Shaping a nanobody against a Roadblock/LAMTOR2 domain

The surface we are looking at has three parts: a loop bearing an aspartate, a glycine and a phenylalanine, a largely hydrophobic strand that follows it, and a nearby helix. It belongs to an archaeal Roadblock/LAMTOR2 domain-containing protein, and our binder, a nanobody of 123 residues, covers it with its binding loops, CDR1, CDR2 and CDR3.

Here is the target: MIEAALRTLTSTEEVQTVHFLEKDGFVIYAHGEEPVEEATTNMTRWQTLIETAEEKAMITLVMEHGYVILHPVGTRMLVVKCNRMANLGAIRTAIREVHWPA

And here is the starting design: EVQLVESGGGVVQPGGSLRLSCAASGFTISKVTMYWYRQAAGIERELIAAISFLGSTRYVDSVKGRFTISRDNSENTMYLQMNSLRAEDTGLYYCARVSGSFVLWGGPSGIIWGQGTLVTVSS

Computed backbone of the complex, before any changes:
Amino acid sequence: MIEAALRTLTSTEEVQTVHFLEKDGFVIYAHGEEPVEEATTNMTRWQTLIETAEEKAMITLVMEHGYVILHPVGTRMLVVKCNRMANLGAIRTAIREVHWPA
Amino acid sequence: EVQLVESGGGVVQPGGSLRLSCAASGFTISKVTMYWYRQAAGIERELIAAISFLGSTRYVDSVKGRFTISRDNSENTMYLQMNSLRAEDTGLYYCARVSGSFVLWGGPSGIIWGQGTLVTVSS
Repeated sequence: MIEAALRTLTSTEEVQTVHFLEKDGFVIYAHGEEPVEEATTNMTRWQTLIETAEEKAMITLVMEHGYVILHPVGTRMLVVKCNRMANLGAIRTAIREVHWPA
Repeated sequence: EVQLVESGGGVVQPGGSLRLSCAASGFTISKVTMYWYRQAAGIERELIAAISFLGSTRYVDSVKGRFTISRDNSENTMYLQMNSLRAEDTGLYYCARVSGSFVLWGGPSGIIWGQGTLVTVSS
């Protein structure tokens, strides 16, 4: 279910990882070669960014080697890491079009 | 190299207790969510307990209140304290962590497993 819903993202070459995390640190879904440890280590920092922003919107972080897109889904967070060659518009659209299971 | 080694399994009477250990090497156990699975004969492995990197714990209903997951970060080791054991708890017990792709409830892909430790509950 969740795996199929994220297929567009996980089949995109420029997408390096797709992580779906609960607020308390549990990993619901992970895809990619990078260990989940990086996402989990940054969880508090990313949750602070979302809460500070005052609106629950998709946030794109520009990093040294690519982009990190943070998308809150209820009490959960989708974290998509992609390289600098990514078409951010296409990736953001794919994230908005995910049909989240109940 | 990432490795997980389970120990502590054995034969115990119903109502007894066992403590399983999962010694980890090649990574820091406190930086990842860790899992216990079990496998009874003829059944696929099932998730029974988890501890997140933040220290939160979760259990399936069948073991809740009887099993306690914990970790000792100085020993890089996770534990499963199993109390009030029942015949239905018999099986191979595996510790696990995520590596690569993973779906918590859709079955594991990209999970690193230990070799398992056998727990037999019989009178």

Every structure and change in binding I describe is a computational prediction, not an observation. Residues are numbered sequentially along each chain, with no antibody numbering scheme. Each mutant is made from the current lead, the best design so far, which at first is the starting design.

1. If Arg97Gln and Val103Leu are made, the binder is predicted to bind the target worse. Both sit in CDR3, where Val103 rests against the target's Tyr29 and Arg97 only grazes its Glu37. Leucine lengthens one side chain and glutamine removes the other's charge, but the mutant cannot be placed reliably on the target, so we cannot say which matters.

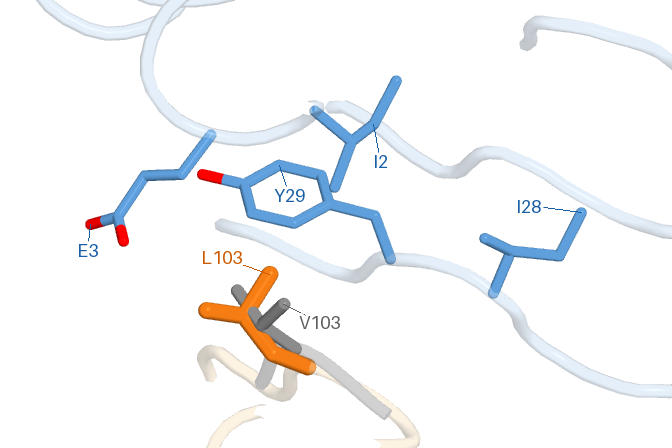
Val103Leu beside the target's Ile28 and Tyr29, with the old side chain gray, the new one orange and target residues blue. In every panel, a dashed line is a polar contact in that particular model; only those that persist from model to model count as bonds in the text.

2. Ser52Thr with Phe102Leu yields a binder that is expected to grip the target less firmly than the current lead. In CDR2, Ser52 hydrogen-bonds to the backbone of the target's Asp24 and nestles against its Gly25 and Phe26. In CDR3, Phe102 lies on the target's Val27. No dependable pose emerges, though threonine's extra methyl group may crowd the serine's niche.

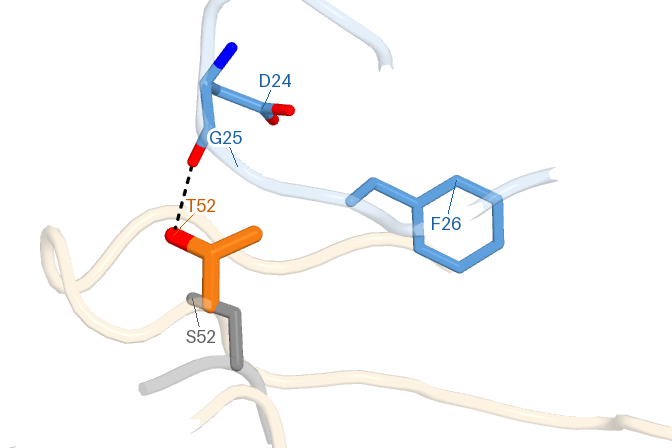
Ser52Thr with the target's Asp24, Gly25 and Phe26.

3. Following Lys31Asn and Ser52Lys, the target is predicted to be bound worse than by the current lead. Lys31, in CDR1, lies along the target's Glu37 and bonds through its backbone to the target's Thr40. The new contacts are uncertain. Asparagine gives up a positive charge beside an acid, and lysine may be too long for the space Ser52 occupies.

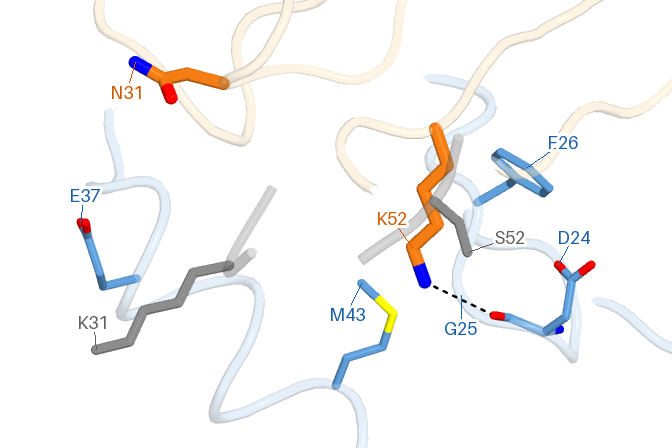
Ser52Lys and Lys31Asn with the target's Asp24, Phe26 and Glu37.

4. The Val103Ile mutant looks, by prediction, like neither a better nor a worse binder than the current lead. Valine sits against the target's Tyr29, whereas isoleucine, although larger, only brushes its Ile28 and Tyr29. Loosening that contact has no clear cost, which suggests it contributes little. Valine stays.

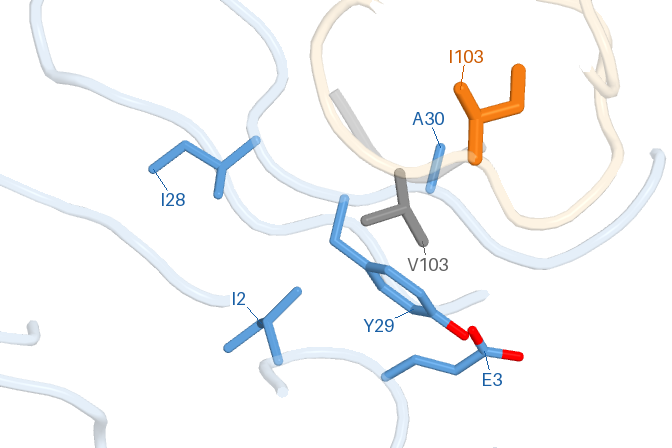
Val103Ile with the target's Ile28, Tyr29 and Ala30.

5. If Arg97Gln and Phe102Met are made, the binder is expected to bind worse. Phe102 covers the target's Val27 and pairs backbone to backbone with its Ala30. Methionine stays hydrophobic but trades a rigid ring for a flexible chain, while glutamine removes a charge near the target's Glu37. Either could hurt, and we have no trustworthy pose to consult.

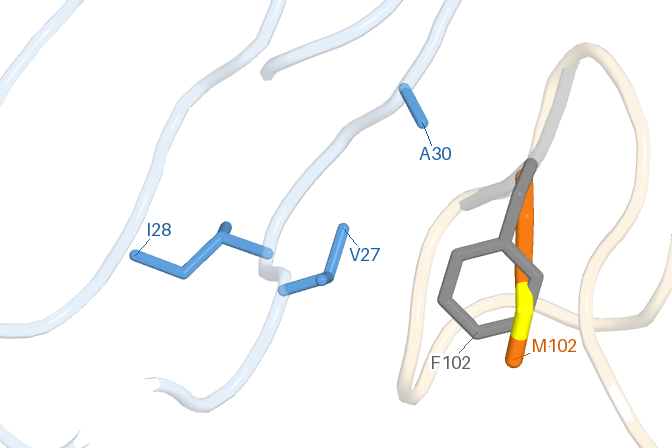
Phe102Met with the target's Val27, Ile28 and Ala30.

6. Leu54His with Phe102Tyr yields a binder whose modelled grip is less firm than the current lead's. Leu54, in CDR2, leans on the target's Asp24 and Gly25, and Phe102 on its Val27. Both mutations add polar groups to nonpolar side chains. These might be costly to bury, although the mutant's placement is unresolved.

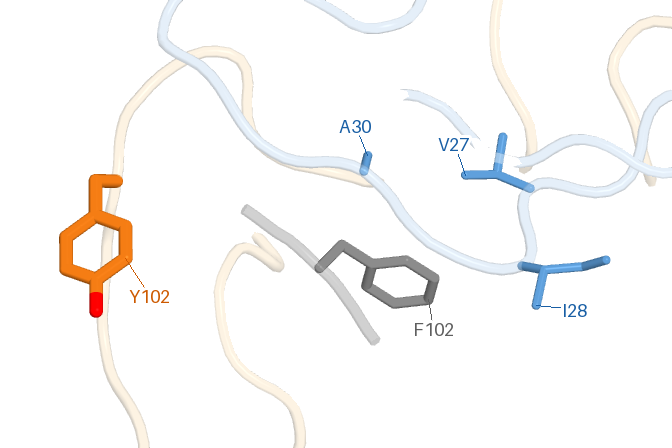
Phe102Tyr, laid onto the earlier design's pose, with the target's Val27, Ile28 and Ala30.

7. Following Tyr35Trp and Ser56His, the target is expected to be bound worse than by the current lead. Tyr35, in CDR1, hardly reaches the target's Val27, while Ser56, in CDR2, fits against its Asp24 and Phe26. Both replacements are bulkier, so crowding is plausible, but there is no convincing pose to confirm it.

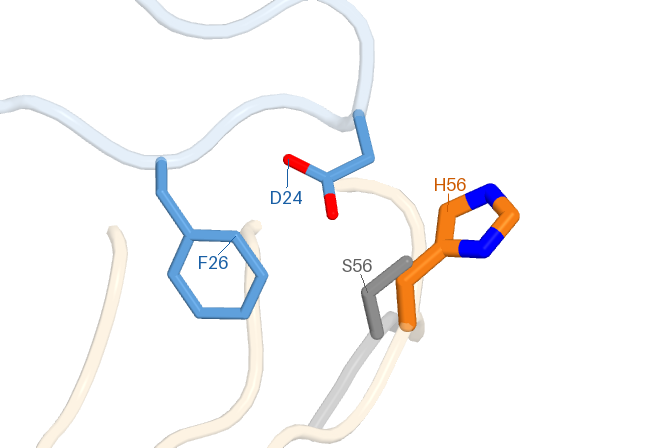
Ser56His with the target's Asp24 and Phe26.

8. The mutant carrying Phe53Asn and Ser101Leu looks, as computed, like a worse binder than the current lead. Phe53, in CDR2, spans the target's loop and helix, touching Gly25, Thr40 and Met43. Ser101, in CDR3, hydrogen-bonds to the target's His31. The mutant finds no settled position, perhaps because asparagine lacks the ring's broad nonpolar face, or because leucine lacks serine's hydroxyl.

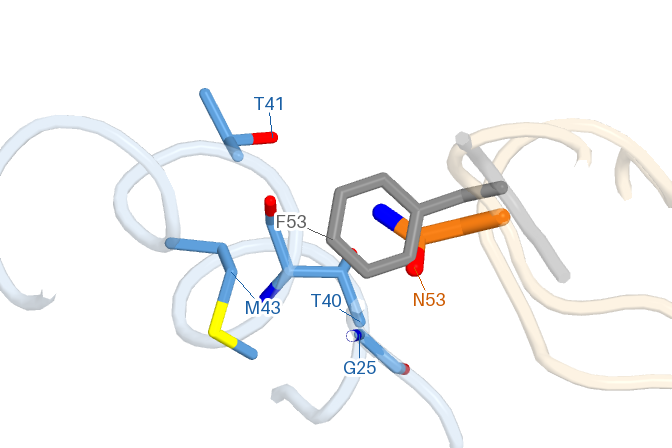
Phe53Asn with the target's Gly25, Thr40 and Met43.

9. If Phe102Val and Leu104Pro are made, the binder is predicted to bind far better, and this mutant becomes the current lead. The pose shifts. Where Phe102 met the target's Val27 and Ala30, Val102 settles among its His19, Val27, Val36 and Met43. Pro104 keeps leucine's packing against the target's Ile28 but loses the backbone hydrogen bond to it; proline has no amide hydrogen to donate.

Elsewhere, the binder's Gly100 gains a backbone bond with the target's Val36, Leu54 reaches the target's Thr44, and Ser56 bonds to the backbone of the target's Asp24. In exchange, Thr33 loses its hydrogen bond to the target's Gly25, and Arg58 its salt bridge to the target's Glu22. My reading is that a compact valine and a stiffening proline let CDR3 reseat against a mostly hydrophobic patch between strand and helix, but the credit belongs to the pair.

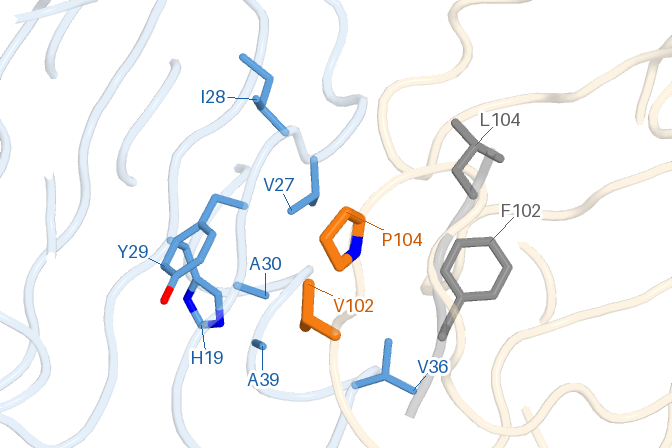
Phe102Val and Leu104Pro, with the old binder laid onto the new pose, near the target's His19, Val27, Ile28 and Val36.

10. Arg58His with Arg97Leu yields a binder predicted to grip far less firmly than the current lead. In the shifted pose, Arg58 of CDR2 forms a salt bridge with the target's Asp24 and lies on its Phe26, and Arg97 now forms a salt bridge with its Glu37. Neither replacement offers arginine's reach or dependable charge, which may be why no clear pose is found.

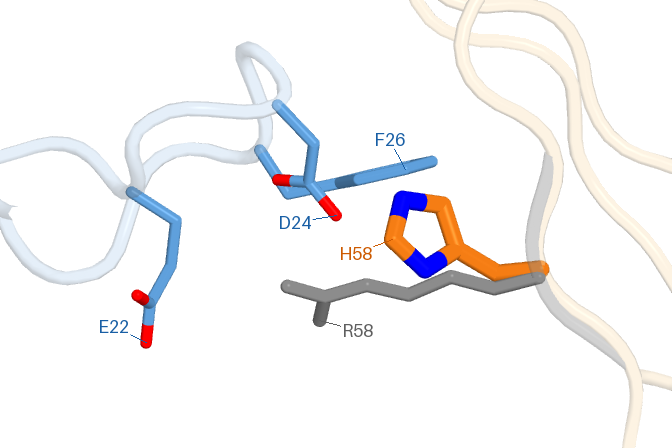
Arg58His, laid onto the earlier design's pose, with the target's Glu22, Asp24 and Phe26.

11. Following Phe53Leu and Arg58Glu, the target is expected to be bound far worse than by the current lead. Leucine has less surface than Phe53 to lay across the target's Gly25, Thr40 and Met43. Glutamate reverses the charge that paired with the target's Asp24. Repulsion is a reasonable suspect, though the mutations come together and the new contacts cannot be read.

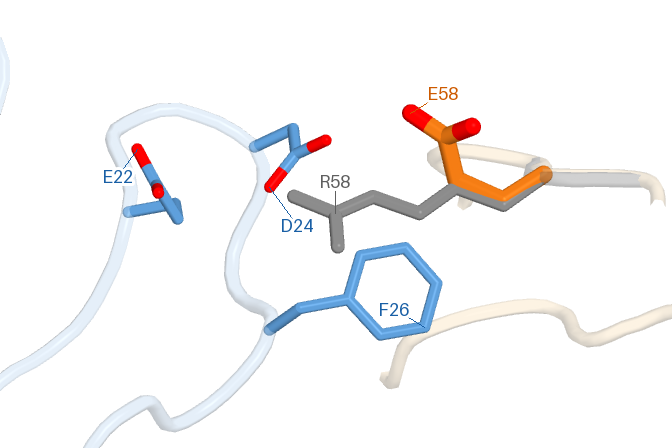
Arg58Glu, laid onto the earlier design's pose, with the target's Glu22, Asp24 and Phe26.

12. The mutant with Ser52Lys and Val98Tyr looks, in the model, like a far worse binder than the current lead. Ser52 still bonds to the backbone of the target's Asp24, and Val98, in CDR3, meets the target's Val36. Much larger side chains at these close contacts could hold the surfaces apart, but the mutant's position is too uncertain to tell.

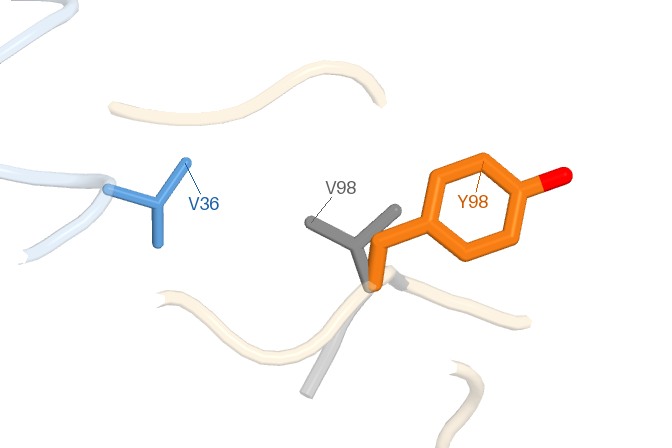
Val98Tyr, laid onto the earlier design's pose, with the target's Val36.

13. If Phe53Met and Val103Tyr are made, the binder is predicted to bind far worse. Met53 keeps the target's Thr40 but loses its Gly25 and Met43. Where Val103 made only glancing contact, Tyr103 presses on the target's Val27 and Ile28 and pairs with the latter's backbone. Meanwhile the target's Val36 loses its packing with Val98 and its backbone bond with Gly100. Gains along the strand apparently cannot repay losses at the loop and helix.

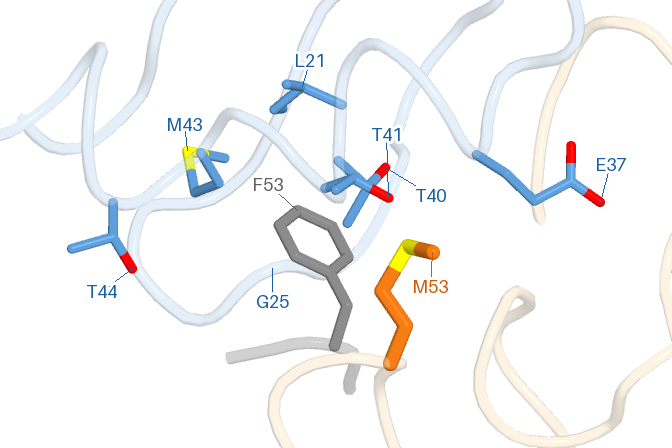
Phe53Met with the target's Gly25, Thr40 and Met43.

14. Val32Ile with Pro104Trp yields a binder expected to grip less firmly than the current lead. In CDR1, Ile32 keeps valine's contact with the target's Glu37 and adds its Val36. Trp104 trades the target's Ile28 for its Tyr29 and Ala30, bonding to the Ala30 backbone, while Leu54 loses the target's Thr44. With gains as well as losses, the contacts alone don't explain the result.

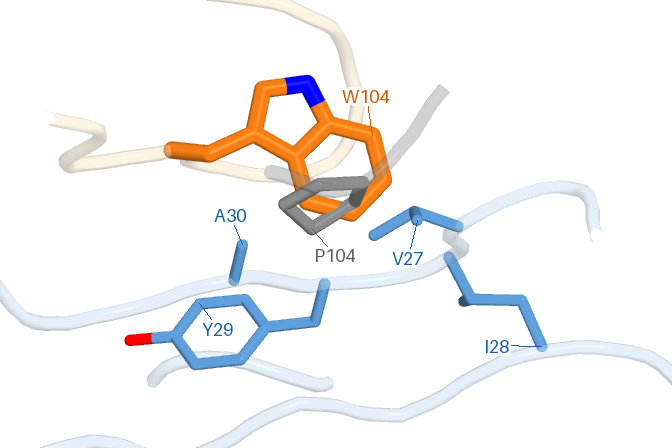
Pro104Trp, with the old binder laid onto the new pose, near the target's Ile28, Tyr29 and Ala30.

15. Following Lys31Val and Ser52Thr, the target is predicted to be bound far worse than by the current lead. Valine removes the long, positive side chain beside the target's Glu37, and threonine adds a branch where serine fits against its Gly25 and Phe26. No reliable pose results. Every mutant so far that enlarges Ser52 fares poorly, which hints at tight space, although each carries a second mutation.

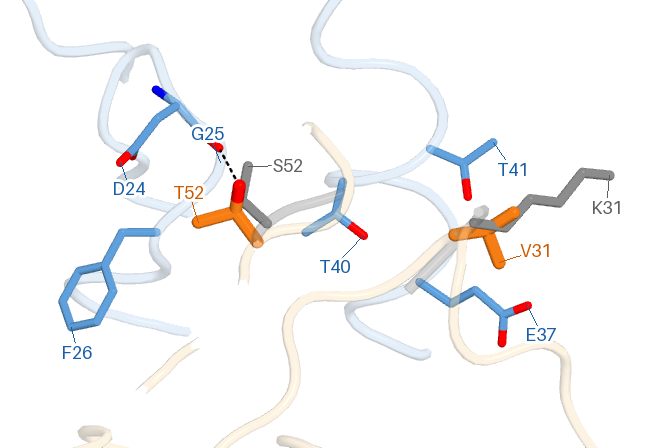
Ser52Thr and Lys31Val with the target's Asp24, Phe26, Glu37 and Thr40.

16. The mutant with Phe27Tyr and Leu54Asn looks, by prediction, like a far worse binder than the current lead. The binder's Phe27, in CDR1, just skims the target's Glu37, whereas Leu54 stretches from the target's Asp24 and Gly25 to its Thr44. Polar asparagine may fill that gap poorly, but the mutant has no well-defined pose, and tyrosine's hydroxyl could also contribute.

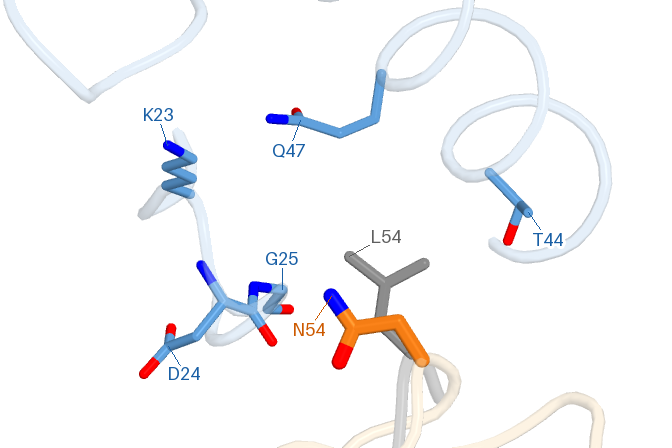
Leu54Asn, laid onto the earlier design's pose, with the target's Asp24, Gly25 and Thr44.

17. If Val98Asn and Ser101Thr are made, the binder is expected to bind better, and both are carried into the current lead. Ser101 only brushed the target's Glu33, Glu34 and Val36, but Thr101 settles against the two glutamates. Asn98 eases away from the target's Val36, and Val32 loses its contact with the target's Glu37. Threonine's added methyl may improve the fit to this loop, though neither mutation is tested alone.

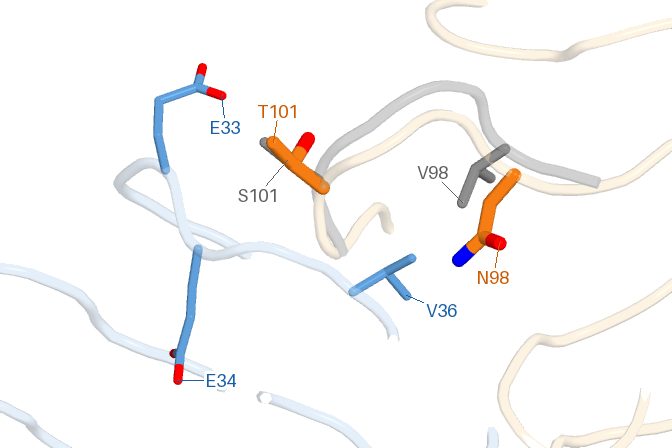
Ser101Thr and Val98Asn with the target's Glu33, Glu34 and Val36.

18. Ile111Leu yields a binder predicted to grip more firmly than the current lead, which it replaces. Neither side chain at this CDR3 position keeps a steady contact with the target, so the interface offers no explanation. Moving the branch one carbon farther from the backbone might help CDR3 adopt its bound shape, but that is conjecture.

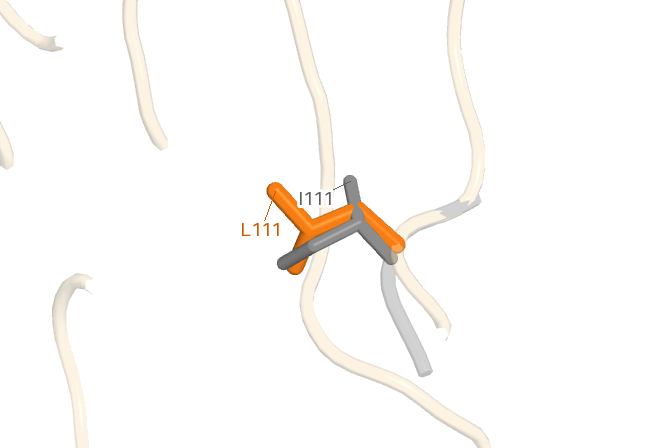
Ile111Leu, with no target residue close enough to be drawn.

The best design overall carries Val98Asn, Ser101Thr, Phe102Val, Leu104Pro and Ile111Leu. It is predicted to bind far better than the starting design, and its interface is modelled with confidence.

Here is its sequence: EVQLVESGGGVVQPGGSLRLSCAASGFTISKVTMYWYRQAAGIERELIAAISFLGSTRYVDSVKGRFTISRDNSENTMYLQMNSLRAEDTGLYYCARNSGTVVPWGGPSGLIWGQGTLVTVSS

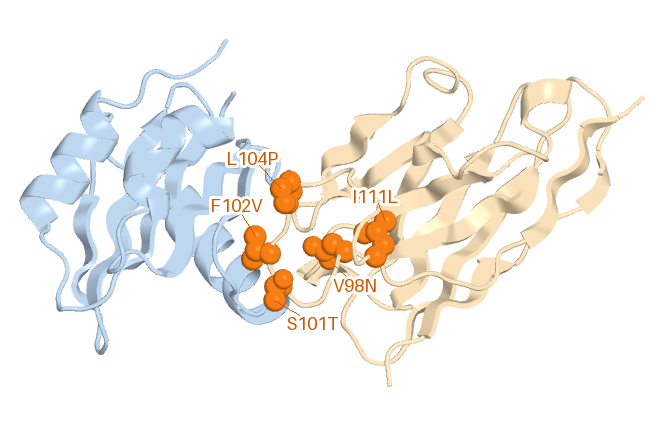
The whole final complex, with the target pale blue, the binder pale orange and the side chains that differ from the start as orange spheres.

So what does this target want? At its loop from Asp24 to Phe26, the predictions favor a binder with small hydrogen-bonding serines at 52 and 56, a positive Arg58 for the aspartate, and Thr33, Ala50 and Trp105 around the phenylalanine. They favor an aromatic Phe53 and a hydrophobic Leu54 linking that loop to the helix, where the binder's Lys31 meets the target's Glu37, Thr40 and Thr41.

In CDR3, they favor a compact Val102 among the target's His19, Val27, Val36 and Met43, together with Pro104 on its Ile28 and Tyr29. Backbone hydrogen bonds secure this stretch, joining the binder's Gly100, Val102 and Trp105 to the target's Val36, Glu34 and Val27, respectively. Asn98 with Thr101, and Leu111 on its own, are also favored, although none is among the final design's main contacts.

The predictions argue against enlarging the binder's Ser52, replacing the ring of Phe53, making Leu54 polar, removing the positive charges at 31, 58 and 97, or gaining contact with the strand at the helix's expense. Those warnings all come from paired mutations, so take each as a likely preference that awaits a test of its own.